# Fitting a helical minibinder to RuvA

How can a pair of helices grip a surface that mixes greasy side chains with exposed polar backbone? That is the problem at this site on RuvA, a subunit of the Holliday junction branch migration complex from Actinomycetota. All structures and outcomes here come from computed predictions, not from measurements.

Target sequence: MIRFVRGHLVAADADGVVVGMGGMGFGVRISDSTRADLPGIGSEVVLHTHLVVREDALDLYGFSDESERLIFESLLAVNGVGPRSALAICGLGTPQAVALAIGGGDVAYISKAAGVGKKTAERVILELRDKVGVAGGADVNGIVATGPRGGAREGLVALGFRPDKVDAALAGADADMDEEALIRHGLAVLGR

Starting binder, 85 residues: MTYQEQHEQVLADLFEAVDEAFADFLELMAAVAESGLDEGEKEERRERLAEMHAATLMALEQEFQRQVQRVFRENRERKARERRQ

Folding the sequences together gives this model.
Amino acid sequence: MIRFVRGHLVAADADGVVVGMGGMGFGVRISDSTRADLPGIGSEVVLHTHLVVREDALDLYGFSDESERLIFESLLAVNGVGPRSALAICGLGTPQAVALAIGGGDVAYISKAAGVGKKTAERVILELRDKVGVAGGADVNGIVATGPRGGAREGLVALGFRPDKVDAALAGADADMDEEALIRHGLAVLGR
Amino acid sequence: MTYQEQHEQVLADLFEAVDEAFADFLELMAAVAESGLDEGEKEERRERLAEMHAATLMALEQEFQRQVQRVFRENRERKARERRQ
Repeated sequence: MIRFVRGHLVAADADGVVVGMGGMGFGVRISDSTRADLPGIGSEVVLHTHLVVREDALDLYGFSDESERLIFESLLAVNGVGPRSALAICGLGTPQAVALAIGGGDVAYISKAAGVGKKTAERVILELRDKVGVAGGADVNGIVATGPRGGAREGLVALGFRPDKVDAALAGADADMDEEALIRHGLAVLGR
Repeated sequence: MTYQEQHEQVLADLFEAVDEAFADFLELMAAVAESGLDEGEKEERRERLAEMHAATLMALEQEFQRQVQRVFRENRERKARERRQ
């Protein structure tokens, strides 16, 4: 399985990049976040890749950060999210910011992506929030959280509860809870 | 193998073949650089090696395209059989 490509950056344009390897150029589609991380033309580049296979076409997608590729792959599994929409969501910010927005239920942030409406953003969050926040998304545990869930986590940790216990307590909370409700929920679980 | 896995294997085979061809090319270029040939002879040898490498890459691209089209065709035939059932 191809998990990455290593070569030198031959060209970059609005559609993606060309990575040169051994004299052959490979076209790779990238997110805006990966574009911002690219080295100069002629420099060595390593991209984590995902091959999108259609009935009569192949497109290679590349990411400077493995966490970004994992988010892209998770997004592709959501109904109504194709490669372009997934790439647009990945391009909203760092992999950490995107993961926090999904885990924190930030519909407004996710729907900023081109071609991603409110319903699609809600579906992304519904299907992925537990996978990003609980199922071993290590980057979420190490990221400064934002939104209601981030505020609740920070508040509960400041009260002296262990971060891992706080994360477990908040994982069971409804997506619609505001920060005060999440703190109340977390205290109820943790106070047992 | 799934349709996705077939295409991933075809692409992986191309990457591996290009890496091997380039490693061979670099080894031959180093041998020319380390040789006792005069500079004119070295230049002729480097030019010949570059031509051979380009021809190898063309053959690899052609084989890649053949394999991609084979996988597309087999998938269309499989879908056609499934519709008849």

The target offers hydrophobic side chains, including I2, V5, M21, M24, F26, L51, V53 and L58. Beside them lie a glycine turn, G22 and G23, and a charged loop running from R54 to A57. Each variant below is built on and compared with the template, meaning the best design so far.

## Helix 1 and the hydrophobic patch

L14F+R76K is predicted to destabilize the complex severely. In the template, binder L14 rests on target M24 and F26, while binder R76, on helix 2, has no lasting target contact. The variant yields no reliable bound structure. A rigid ring may fit poorly where leucine sat, but the effects of the two changes cannot be separated, and neither is kept.

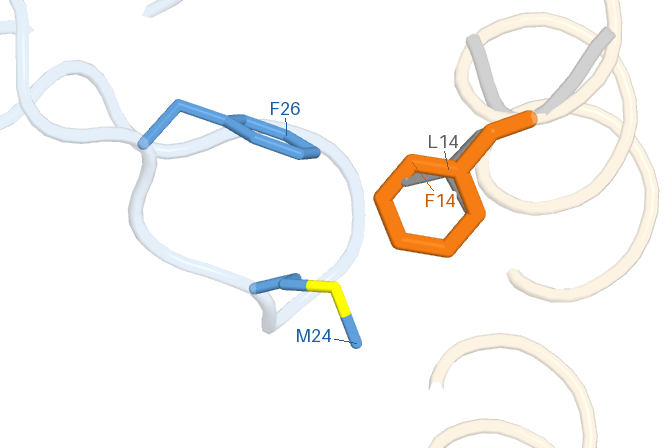
Binder L14F is shown beside target M24 and F26, with the old side chain in gray, the new one in orange and target residues in blue. Dashes in these pictures mark polar contacts in a single prediction; only those that persist from model to model count as bonds in the text.

F15M leaves predicted binding essentially unchanged. Like the phenylalanine, binder M15 reaches target I2, V5, M21 and F26, which suggests that a flexible nonpolar chain can cover this patch as well as a ring. With no gain, the template keeps F15.

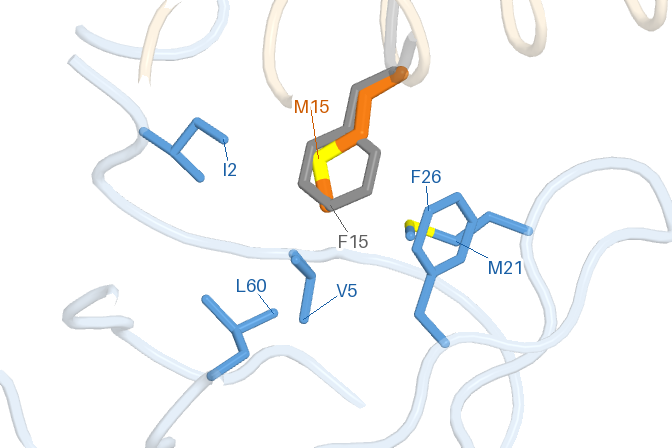
Binder F15M is shown among target I2, V5, M21, F26 and L60.

## Helix 2 and the target's loops

With H53S, the design becomes a far poorer predicted binder. Binder H53, on helix 2, hydrogen-bonds to the backbone of target G22, where the lack of a side chain leaves the peptide accessible. Serine is also polar but is probably too short to span the gap. The variant cannot be placed on the target with confidence, and H53 stays.

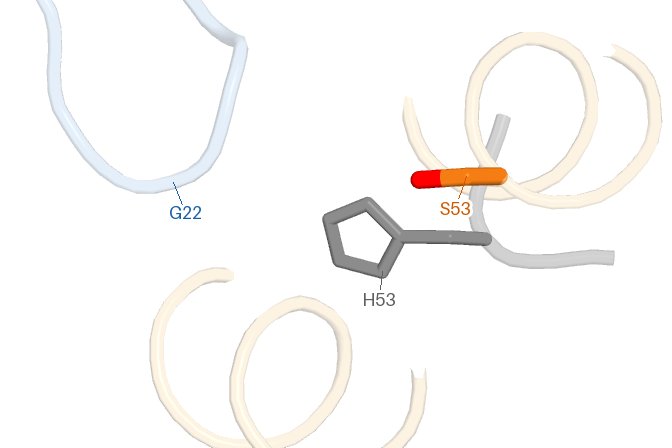
Binder H53S is shown with target G22.

Y3D+F72R has little net effect on predicted stability. On helix 1, binder Y3 lies against target V53 and hydrogen-bonds to the E55 backbone, whereas D3 only grazes V53. On helix 2, binder F72 covers target E55, D56 and A57; R72 still touches D56 and forms hydrogen bonds to the backbone of R54, E55 and A57. The arginine's gains may offset the loss of tyrosine, although neither change is tested alone. The template remains as it was.

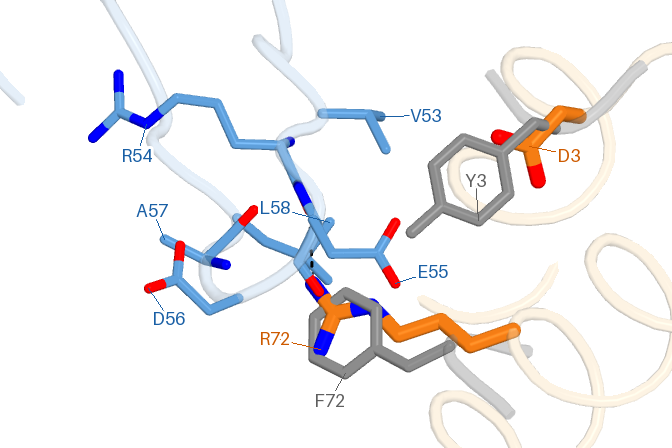
Binder Y3D+F72R is shown along the target stretch from V53 to L58.

A50Q+E51A is predicted to stabilize the complex. Neither helix 2 position holds a steady contact with the target before or after, so contacts do not explain the gain. The pair removes a negative charge and could subtly alter the helix, but that is conjecture. Both changes enter the template.

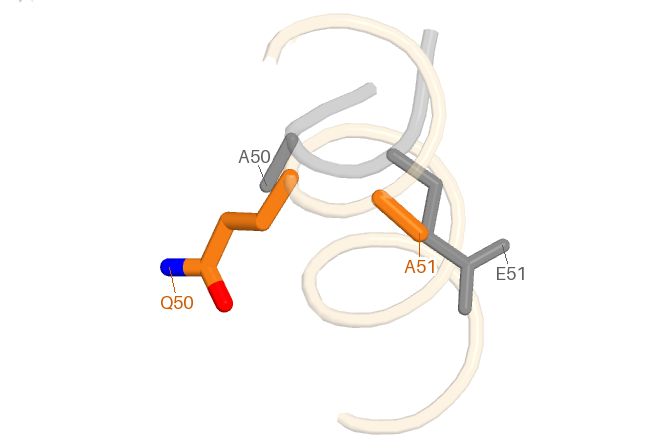
Binder A50Q+E51A is shown, with no target residue near enough to draw.

## The strand edge and the length of helix 2

Q4F gives a much poorer predicted binder. Near the start of helix 1, binder Q4 hydrogen-bonds to the backbone of target L51, a strand residue, and leans on V53. Phenylalanine replaces a slender, flexible amide with a bulky ring that may not suit this edge. No trustworthy binding arrangement emerges, and the change is dropped.

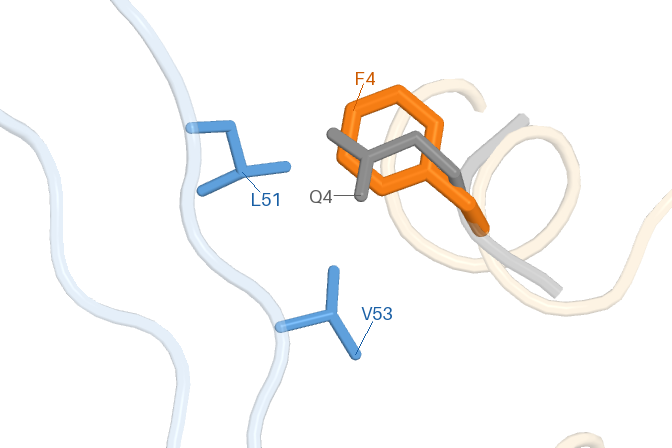
Binder Q4F is shown next to target L51 and V53.

For R84L, predicted binding is about level with the template. This position at the far end of helix 2 makes no persistent target contact as either arginine or leucine, consistent with its chemistry mattering little. R84 is retained.

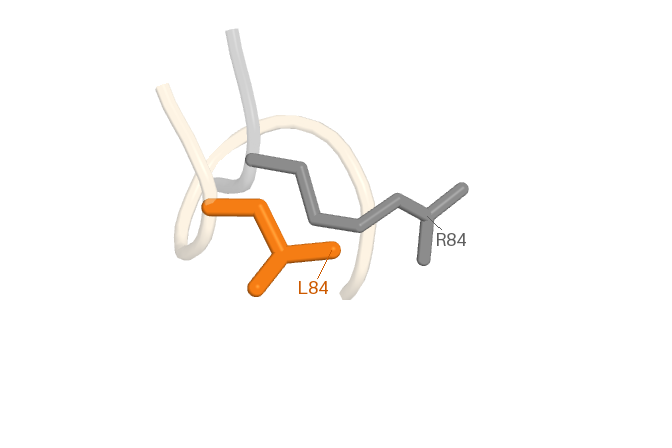
Binder R84L is shown with the old binder overlaid on the new pose and no target residue within drawing range.

L57F+E61H is predicted to destabilize the complex strongly. Binder L57 sits against target G23 and M24, and binder E61, one helical turn along, just brushes M24. The variant's placement is too uncertain to read new contacts from. Two added rings might crowd the glycine turn, though either change alone could be responsible. Both are discarded.

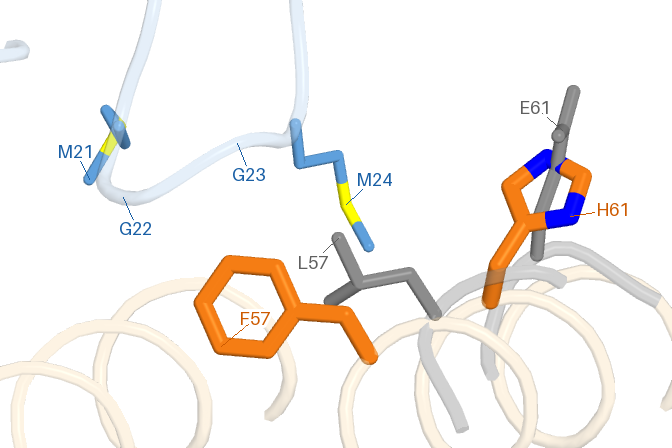
Binder L57F+E61H is shown facing target M21, G22, G23 and M24.

## The middle of helix 1

F15M+D19G makes a better predicted binder. Binder M15 keeps the phenylalanine's contacts with target I2, V5 and F26 but gives up M21, while binder position 19 has no steady target contact in either form. Because F15M alone was neutral on the earlier template, the gain plausibly involves D19G, by itself or together with methionine. The contacts do not reveal why, and glycine usually weakens a helix. The pair is carried forward.

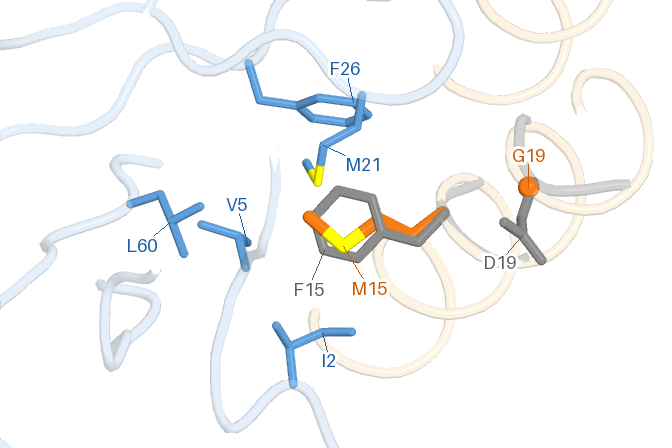
Binder F15M+D19G is shown with target I2, V5, M21, F26 and L60.

A large predicted destabilization follows M15W+R76K. In this template, binder M15 nestles against target I2, V5 and F26, and binder R76 now touches target E55. The variant has no dependable bound model. Tryptophan may be too large for a space that accepts methionine or phenylalanine. However, R76K also accompanied L14F and could contribute to both losses. The template is unchanged.

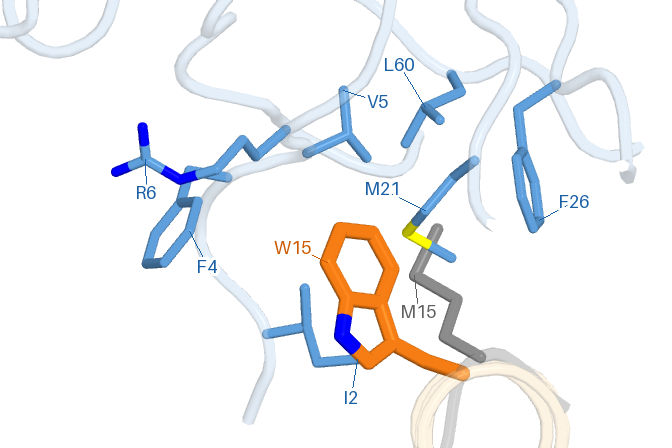
Binder M15W is shown amid target residues including I2, V5, M21 and F26.

D13N is roughly neutral for predicted binding. Neither aspartate nor asparagine at this helix 1 position engages the target consistently. Elsewhere, binder Y3 picks up a packing contact with target E55, but an added contact need not improve the whole interface. The template keeps D13.

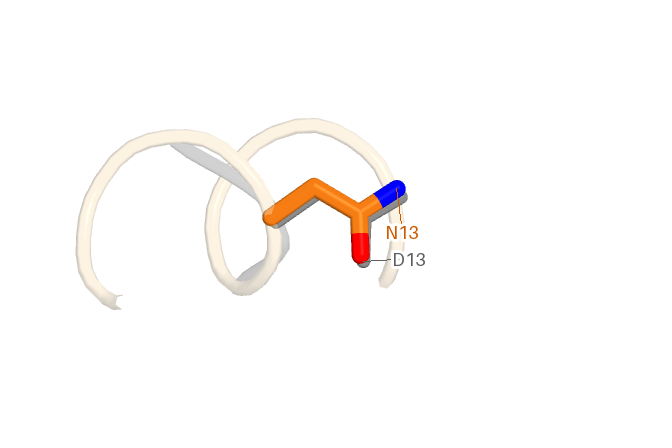
Binder D13N is shown without target residues, as none lies close enough.

## The rim of the interface

H53G is predicted to destabilize the complex greatly and is not adopted. Glycine removes the side chain that links binder position 53 to the backbone of target G22, and no convincing docked arrangement remains. Taken with H53S, this suggests that the site depends on histidine's reach, its hydrogen bond, or both.

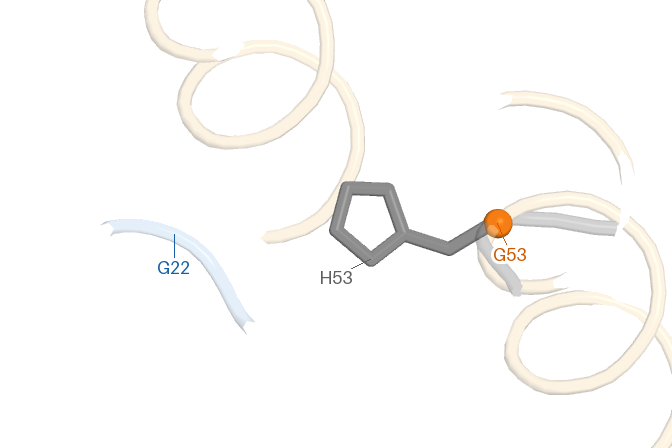
Binder H53G is shown near target G22, with the variant superimposed on the earlier design's pose.

Q4Y is a far poorer predicted binder than the template. Binder Y4 still hydrogen-bonds to the backbone of target L51 and touches V53, and it now packs against L51 as well. Meanwhile, binder L11 loses its own contact with target L51. Since both aromatic replacements fare badly, ring bulk disturbing the local fit is a likelier shared cause than a missing hydrogen bond. Q4 stays.

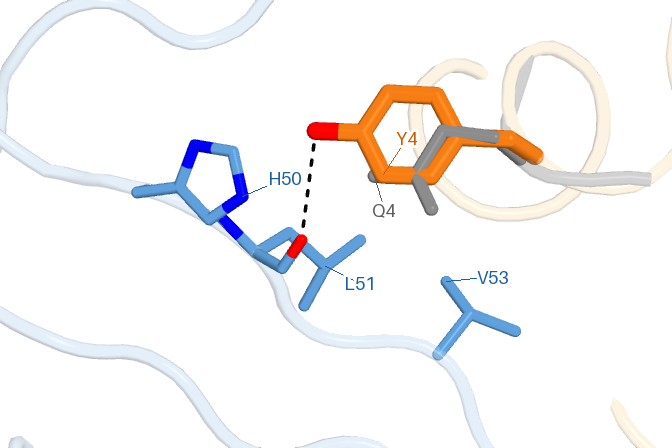
Binder Q4Y is shown alongside target H50, L51 and V53.

R76Y is predicted to destabilize the complex. Binder R76 lies against target E55, whereas tyrosine finds no steady partner. The losses also spread: binder Y3 no longer hydrogen-bonds to the backbone of target R54 and E55, and binder F72 parts from target D56. A long, positive side chain may help position this acidic loop for the other binder residues. The template retains arginine.

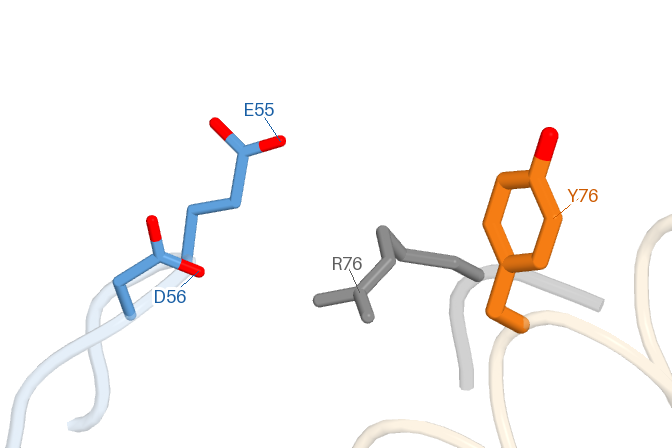
Binder R76Y is shown with target E55 and D56.

H7A yields a better predicted binder. On helix 1, binder H7 contacts target V53 and L58, while A7 reaches only V53. Alanine favors helices and avoids placing a polar ring against hydrophobic side chains, which may outweigh the lost contact. The change joins the template.

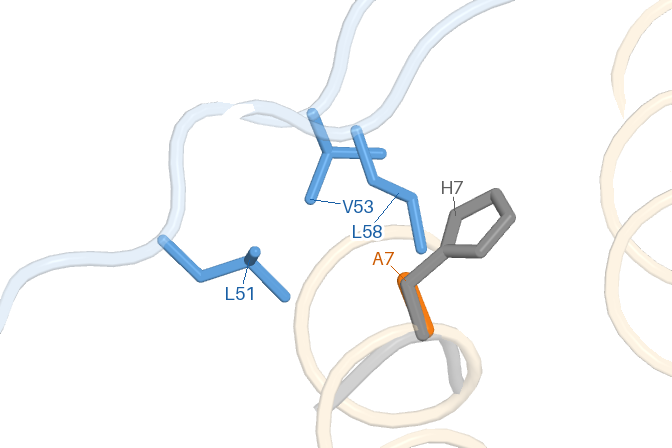
Binder H7A is shown near target L51, V53 and L58.

## The whole interface

The best design overall carries H7A+F15M+D19G+A50Q+E51A. It is a far better predicted binder than the starting design, and its interface is modelled with confidence.

Final sequence: MTYQEQAEQVLADLMEAVGEAFADFLELMAAVAESGLDEGEKEERRERLQAMHAATLMALEQEFQRQVQRVFRENRERKARERRQ

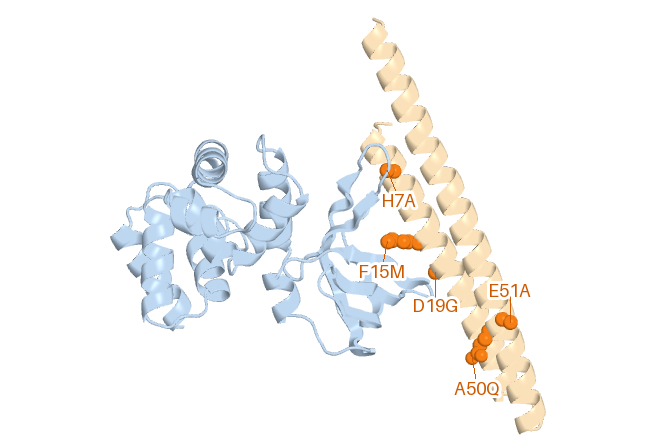
The final complex is shown with the target in pale blue, the binder in pale orange and side chains that differ from the start as orange spheres.

The predictions favor a nonpolar center of moderately sized side chains. Binder L11, A12, L14, M15, V18 and L57 cover the target surface around I2, V5, M24, F26 and L51, with binder F22 and V68 extending the coverage. Position 15 accepts methionine or phenylalanine, and position 7 does better with alanine than histidine.

Around that center, they favor side chains able to reach target backbone: binder Q4 to target L51, binder H53 to target G22, and binder Y3 to target R54 and E55. Binder F72 and R76 lie against the charged loop, and arginine at 72 is tolerated when paired with Y3D. Away from the contacts, D19G and A50Q+E51A belong to favored variants for reasons that remain unclear.

The predictions argue against aromatic rings at binder position 4, very small residues at 53 and tyrosine at 76. Larger rings at 14, 15 and 57 are also suspect, although each was tried only alongside another change.